Biochemist: The target is a berberine/berberine-like domain-containing protein from Rhizoctonia solani: MLFPNPKNRAIASRLIPKSLFGAGNASDLVDAALETITRSSGAASFYFATPFLYDVKKTQQGESSVTPAWRDAVWHALVDVEWPWDGSVSEAKATYEKASHAMDPLRKLTPGGGAYQNEADVYEPDFTQSFWGSNYAKLLQAKNKYDPDGLLDCWHCVGWKGKKMPIASCYL

The starting minibinder is: MSKEEEEKKLERLEKMVIEAIEVLKRMLDKVEKSPKKGQEEILKVIEESLEVHKQFLEEVLKRLKKVR

Modelled complex:
Amino acid sequence: MLFPNPKNRAIASRLIPKSLFGAGNASDLVDAALETITRSSGAASFYFATPFLYDVKKTQQGESSVTPAWRDAVWHALVDVEWPWDGSVSEAKATYEKASHAMDPLRKLTPGGGAYQNEADVYEPDFTQSFWGSNYAKLLQAKNKYDPDGLLDCWHCVGWKGKKMPIASCYL
Amino acid sequence: MSKEEEEKKLERLEKMVIEAIEVLKRMLDKVEKSPKKGQEEILKVIEESLEVHKQFLEEVLKRLKKVR
Repeated sequence: MLFPNPKNRAIASRLIPKSLFGAGNASDLVDAALETITRSSGAASFYFATPFLYDVKKTQQGESSVTPAWRDAVWHALVDVEWPWDGSVSEAKATYEKASHAMDPLRKLTPGGGAYQNEADVYEPDFTQSFWGSNYAKLLQAKNKYDPDGLLDCWHCVGWKGKKMPIASCYL
Repeated sequence: MSKEEEEKKLERLEKMVIEAIEVLKRMLDKVEKSPKKGQEEILKVIEESLEVHKQFLEEVLKRLKKVR
């Protein structure tokens, strides 16, 4: 049996489109990426994302369940900041805020862009657009059809009822 | 997938990863031209990303050689 590794992590992610790598925009991308690394204190990674990865996401989550932003993404940018396993609520909150703020320069360059739900910022601004884009309305319609009483609710899920749900106090 | 479809996909991947490597190189150059204390973490992130992207490019090029 593996003993647990007592690490907590606050994560944020962003999909960076091909258009930002072109000559007219690449200088802005360089600056924003460096600022993200700086704000995260080096807890950032840049993974190459491909149309191949978009096909895998569609297969795993259904065609309408992933943001179209995956189709044009070159980078999957990730921030992954640790906080102590025995840290206070305020330390946890500060770490989540650090990770979220570190991604903001890349968010500014990608208005209406996407993020990977499986490596999601707890405080993701406009989370329905970031995780699902234009697919959200259809997903919400399906959620309401099959769960009309809202019994299946979770933080930043389709149809999330917001900060009033009981588990939300962990992040507030 | 046909050889032609696989080749076309691989050529797109090659172009995209090369563009990503060029951005990483420009990030590295900018940091190196303005040395500051504490930039070791920034350099490490960039260099690790470059290593991963170069390894991916090598795999793409190997696959292209086999398809062609």

Where do they meet?

Structural biologist: Two binder helices cover a largely hydrophobic site. The target contributes a helical stretch including Phe21, Val30, Asp31, Leu34 and Ile37, strand residues Phe46, Phe48, Val74 and Trp75, and nearby Thr50, Pro51 and Phe52. All structures and binding effects here are model predictions, not laboratory measurements.

Biochemist: Take A20S+I42V. The binder's Ala20 rests against the target's Phe48 and Trp75, and its Ile42 against Ile37.

Structural biologist: The predicted effect is negative. Ser20 hydrogen-bonds to Trp75 and Val42 still reaches Ile37, but the binder's Met16 loses Val74. The new bond may not repay the lost nonpolar contact.

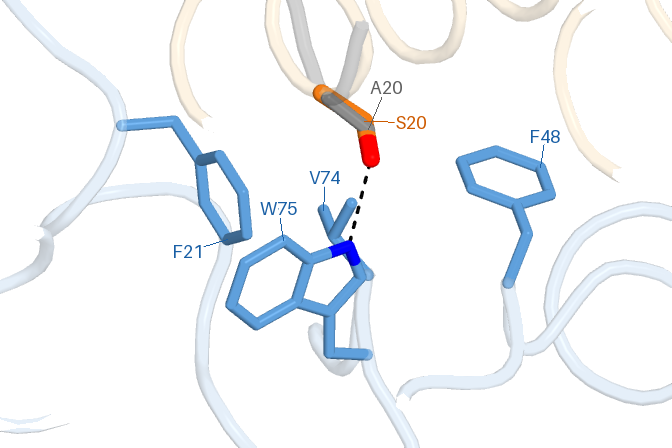
A20S beside target Phe48 and Trp75, with the old side chain gray, the new one orange and target residues blue. The close-ups each come from a single predicted structure, whose polar contacts are dashed; the text goes by what most predictions agree on, which may be fewer bonds.

Biochemist: What about V17I+I42M? Val17 touches the target's Phe48, and Ile42 its Ile37.

Structural biologist: The modelled interface deteriorates. Both contacts survive and Met42 adds the target's Leu34, so the contacts don't explain it.

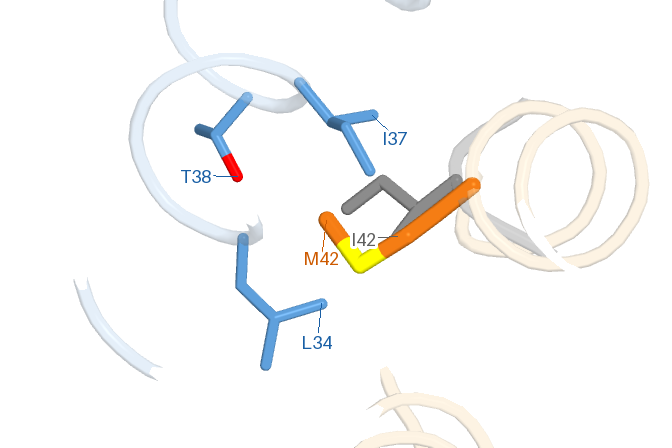
I42M with target Leu34, Ile37 and Thr38.

Biochemist: And L24I, where leucine meets the target's Trp75?

Structural biologist: The predicted effect is neutral. The binder sits differently, with Ile24 against Phe48 instead, and the variant isn't kept.

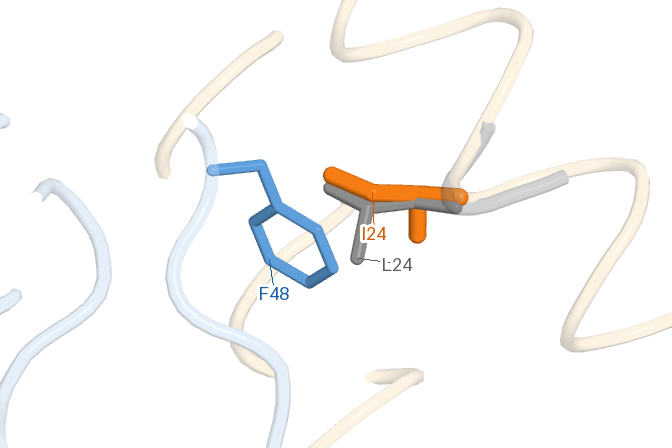
L24I near target Phe48, with the two binders overlaid.

Biochemist: In L13V+I46E+S49K, Leu13 starts against the target's Thr50, while Ile46 grazes its Leu34 and Ile37, and Ser49 its Phe46.

Structural biologist: The predicted effect is strongly negative, and the binder cannot be placed reliably. Charges beside hydrophobic surface may be costly, though the smaller Val13 could also contribute.

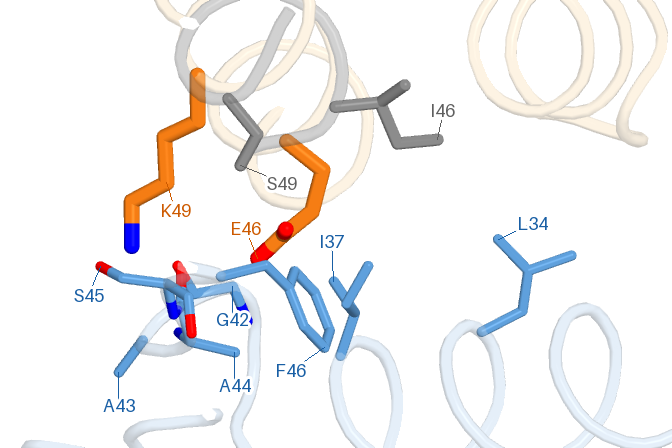
S49K and I46E overlaid near target Leu34, Ile37 and Phe46.

Biochemist: How does E41K+Q55R fare? Glu41 skims the target's Ser41 and Gly42; Gln55 has no lasting contact.

Structural biologist: The modelled interface improves, making this the working design. Neither new residue engages more than before, though the binder's Leu13 gains the target's Phe52. The cause may be indirect.

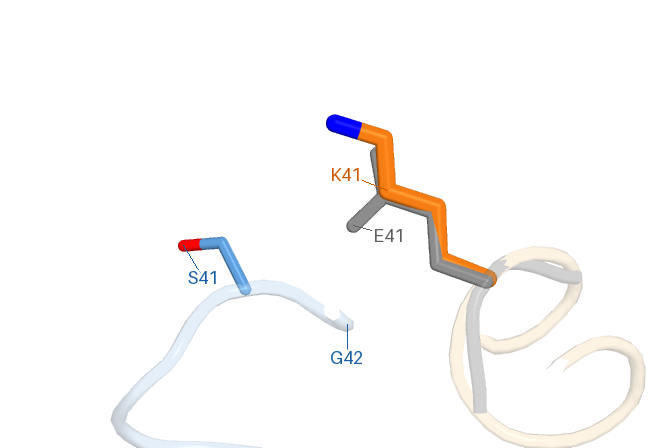
E41K beside target Ser41 and Gly42.

Biochemist: Consider K9R+R26N+K30H. Lys9 touches the target's Phe52 and Arg26 its Ala26, while Lys30 lies along Leu34 and forms a salt bridge with Asp31.

Structural biologist: The modelled interface deteriorates sharply, leaving the binder's position uncertain. Shorter, mostly neutral histidine probably cannot keep that salt bridge, but any of the substitutions could matter.

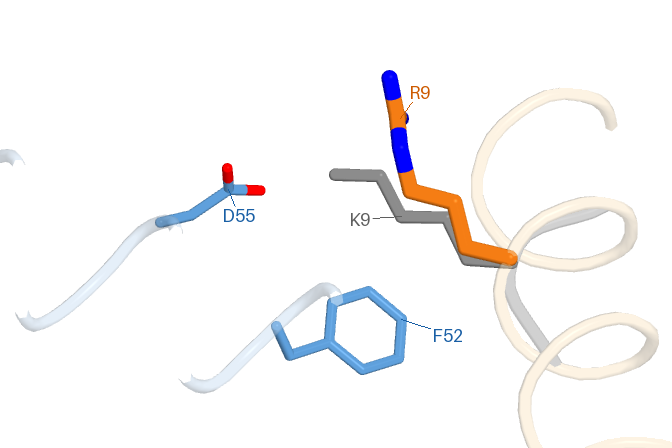
K9R overlaid near target Phe52 and Asp55.

Biochemist: What does L13W do? Leu13 now contacts the target's Phe48 and Phe52.

Structural biologist: Its predicted effect is positive, and it joins the working design. Trp13 reaches the target's Pro51; a broad indole ring plausibly covers this patch of rings better than leucine.

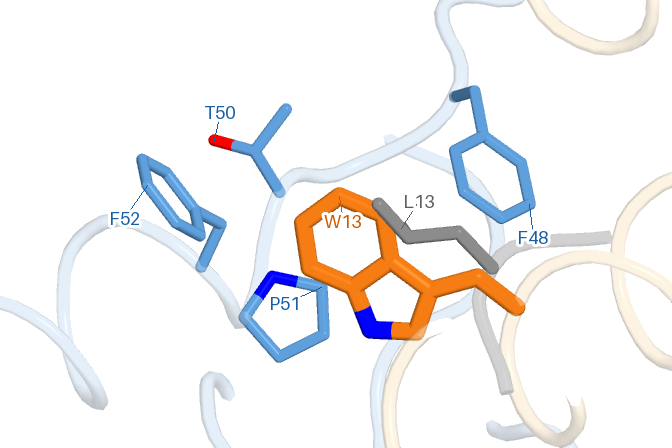
L13W among target Phe48, Thr50, Pro51 and Phe52.

Biochemist: And H53S? His53 hydrogen-bonds to the target's Trp75.

Structural biologist: That has a large negative predicted effect. Ser53 touches Phe48 without making the bond, and the binder's Met16 loses Phe48, despite gains elsewhere. Serine is probably too short to replace the ring.

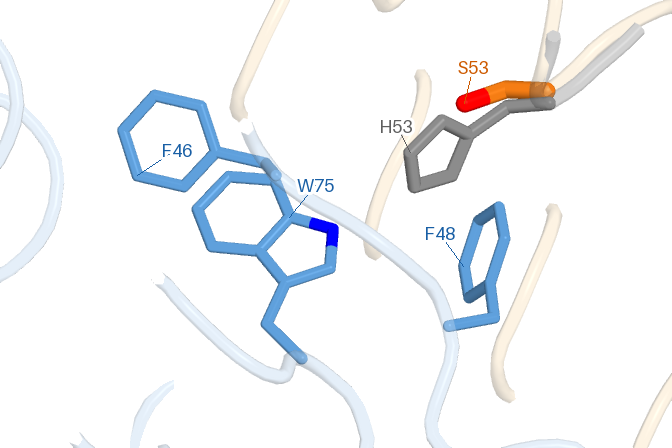
H53S with target Phe46, Phe48 and Trp75.

Biochemist: Take V17H+R26K, changing the residues against the target's Phe48 and Ala26.

Structural biologist: The modelled interface deteriorates. His17 keeps Phe48 and Lys26 moves to the target's Val30. Among other shifts, the binder's Val23 loses Trp75 and its Val31 loses Leu34, so disturbed hydrophobic packing may be responsible.

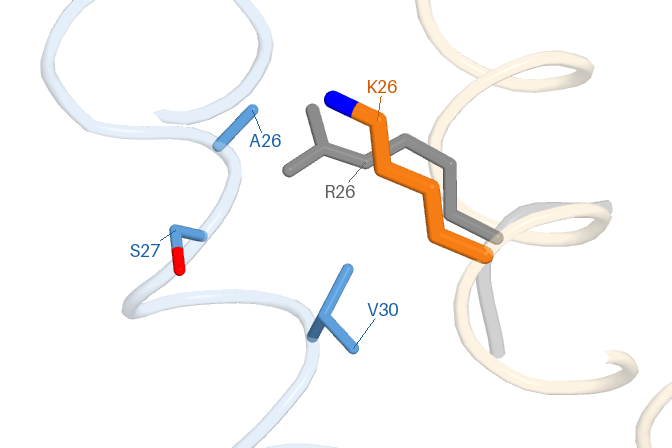
R26K near target Ala26, Ser27 and Val30.

Biochemist: What about E22N+H53N? Glu22 has no consistent partner, and His53 bonds to the target's Trp75.

Structural biologist: The predicted effect is strongly negative. Yet Asn53 keeps that bond and adds one to the target's Phe46 backbone, while Asn22 stays unengaged. Histidine's shape may matter beyond hydrogen bonding, though E22N could contribute.

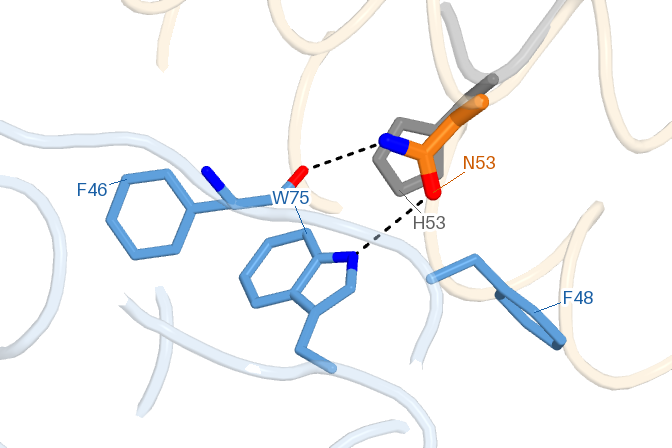
H53N with target Phe46, Phe48 and Trp75.

Biochemist: In M16R+E19L+F56V, Met16 starts against the target's Phe48 and Val74, Glu19 brushes its Phe21, and Phe56 meets its Phe48.

Structural biologist: The modelled interface improves, and all three enter the working design. Arg16 keeps methionine's contacts and hydrogen-bonds to the target's backbone at Arg71 and Ala73. Leu19 settles against Phe21, and Val56 retains Phe48. The added bonds and nonpolar cover probably help, but their shares can't be separated.

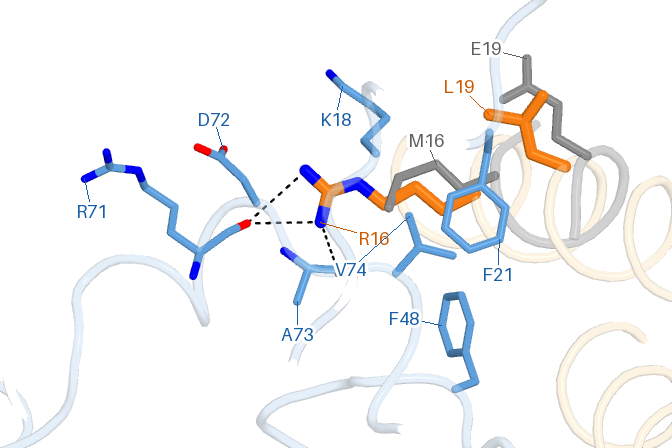
M16R and E19L near target Phe21, Phe48, Arg71, Ala73 and Val74.

Biochemist: And L19I+K30P? Leu19 covers the target's Phe21; Lys30 engages its Asp31 and Leu34.

Structural biologist: Here the modelled interface deteriorates severely. The nonpolar contacts remain, but the salt bridge disappears. Proline also lacks the backbone NH that a helix needs, making it the likelier cause.

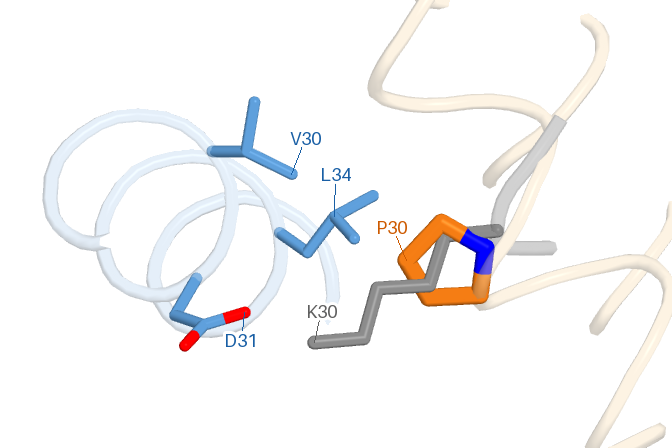
K30P beside target Val30, Asp31 and Leu34.

Biochemist: How about H53V+V56F? His53 now touches the target's Tyr47 and Phe48 and bonds to Trp75; Val56 touches Phe48.

Structural biologist: The predicted effect is heavily negative. Val53 keeps only Phe48, which the binder's Arg16 loses. Restored Phe56 adds the target's Thr50 and Phe52, apparently too little to offset losing histidine.

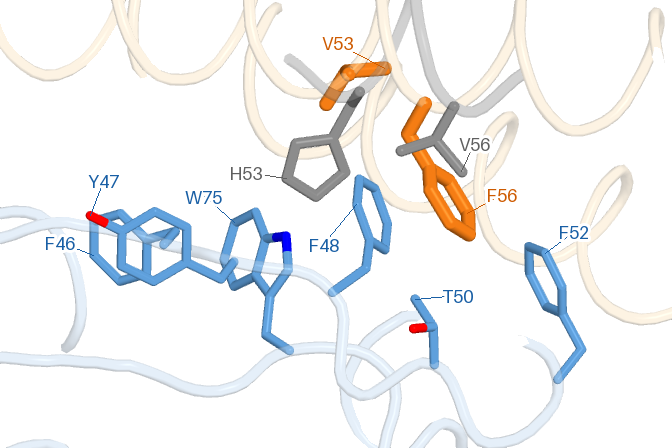
H53V and V56F with target Tyr47, Phe48, Thr50, Phe52 and Trp75.

Biochemist: Consider R16K+L24V. Arg16 holds the target's Phe48, Val74 and backbone at Arg71 and Ala73; Leu24 meets its Trp75.

Structural biologist: The modelled interface deteriorates greatly. Lys16 gains the target's Lys18 but drops the Ala73 bond, Val24 hardly reaches Trp75, and the binder's Trp13 loses Phe52. Lysine's single amino group and valine's shorter reach could both cost.

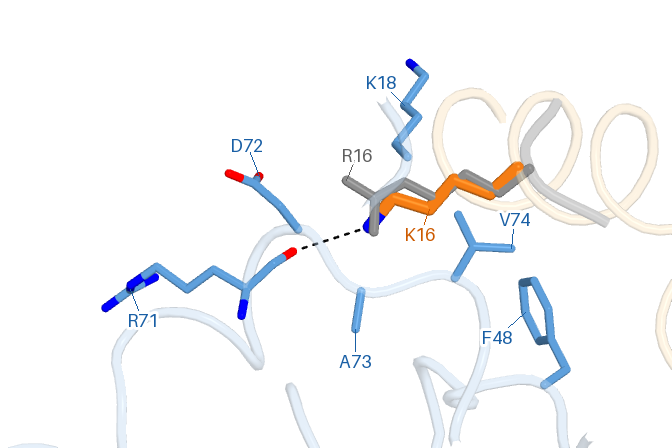
R16K near target Lys18, Phe48, Arg71, Ala73 and Val74.

Biochemist: What does V17I do alone, against the target's Phe48?

Structural biologist: The modelled interface is essentially unchanged, so Val17 stays. Ile17 keeps Phe48, although the binder's His53 loses it. This points toward I42M in the earlier pair, though that background differed.

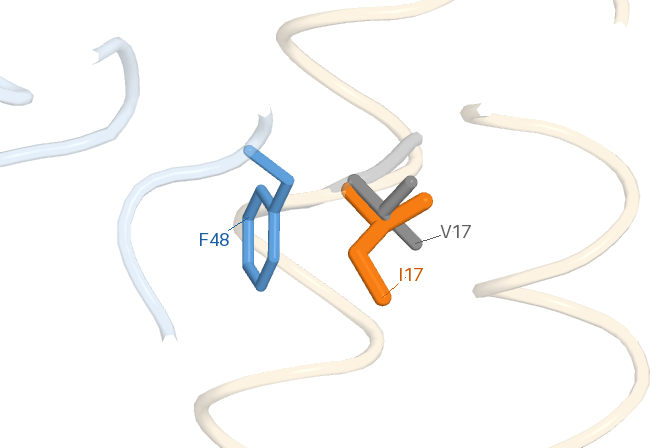
V17I beside target Phe48.

Biochemist: And K41V? Lys41 only skims the target's Ser41 and Gly42.

Structural biologist: The predicted effect is negligible, and lysine stays. Valine contacts Gly42, which offers no side chain to bury.

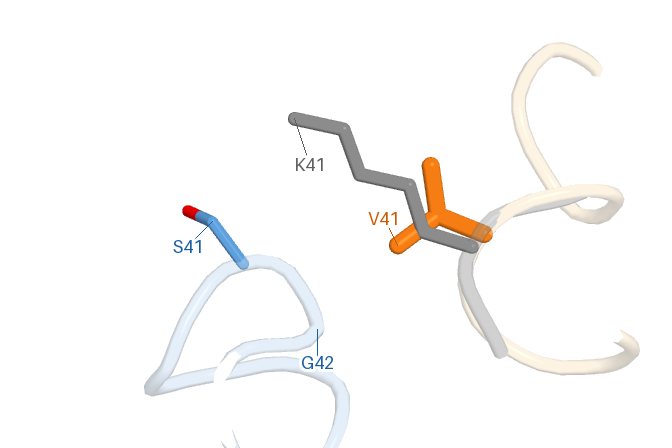
K41V beside target Ser41 and Gly42.

Biochemist: Take L19P+A20M+M27A. Leu19 meets the target's Phe21, Ala20 its Trp75, and Met27 its Val30, Ala33 and Leu34.

Structural biologist: The predicted effect is strongly negative, and the binder shifts. Pro19 keeps Phe21 and Met20 spreads across Phe21, Phe48, Val74 and Trp75, but Ala27 makes only faint contact. The binder's Arg16 loses Phe48 and its Arg71 bond. Helix distortion, crowding and lost packing are all plausible.

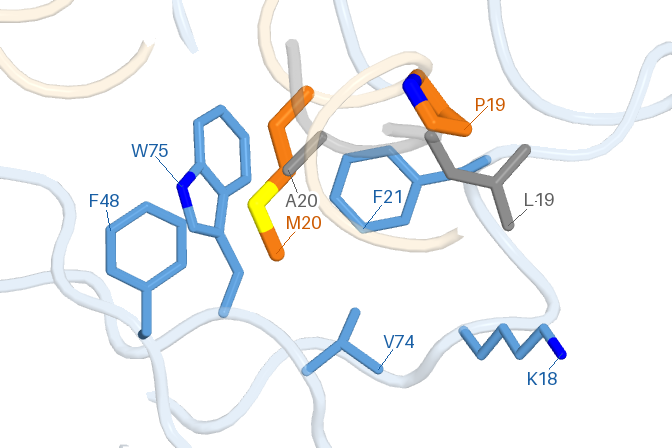
A20M and L19P near target Phe21, Phe48, Val74 and Trp75.

Biochemist: Which design comes out best overall?

Structural biologist: The one carrying L13W+M16R+E19L+E41K+Q55R+F56V. Its modelled interface is greatly improved over the start and confidently predicted: MSKEEEEKKLERWEKRVILAIEVLKRMLDKVEKSPKKGQEKILKVIEESLEVHKRVLEEVLKRLKKVR

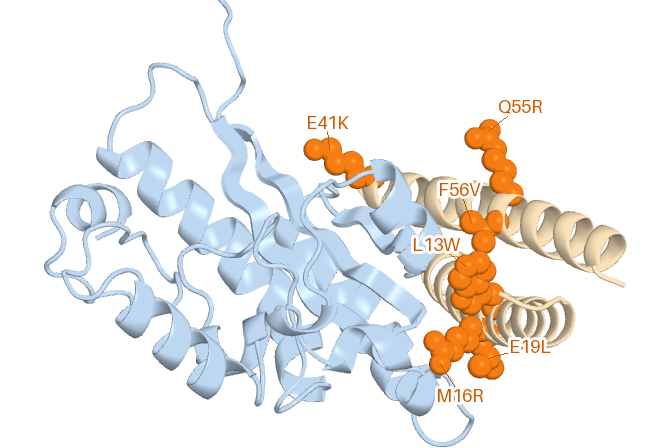
The final complex, target pale blue and binder pale orange, with side chains that differ from the start as orange spheres.

Biochemist: So what does this target want?

Structural biologist: The predictions favor nonpolar cover with a few precise polar contacts. The binder's Trp13 spans the target's Phe48, Thr50, Pro51 and Phe52. Its Val17 and Val56 flank Phe48, Leu19 covers Phe21, and small Ala20 joins Val23 and Leu24 at Trp75. Its Met27, Val31, Ile42 and Val45 cover the target's helix from Val30 to Ile37.

For polar contacts, they favor the binder's His53 bonding to Trp75, Arg16 reaching the target's backbone, and Lys30 pairing with Asp31. Binder position 17 tolerates isoleucine, and 41 valine.

They disfavor replacing His53, putting proline in the first helix, adding charges at binder positions 46 and 49, and shortening its residues 16, 24 or 27. Most of those warnings rest on combined substitutions; only H53S isolates a loss.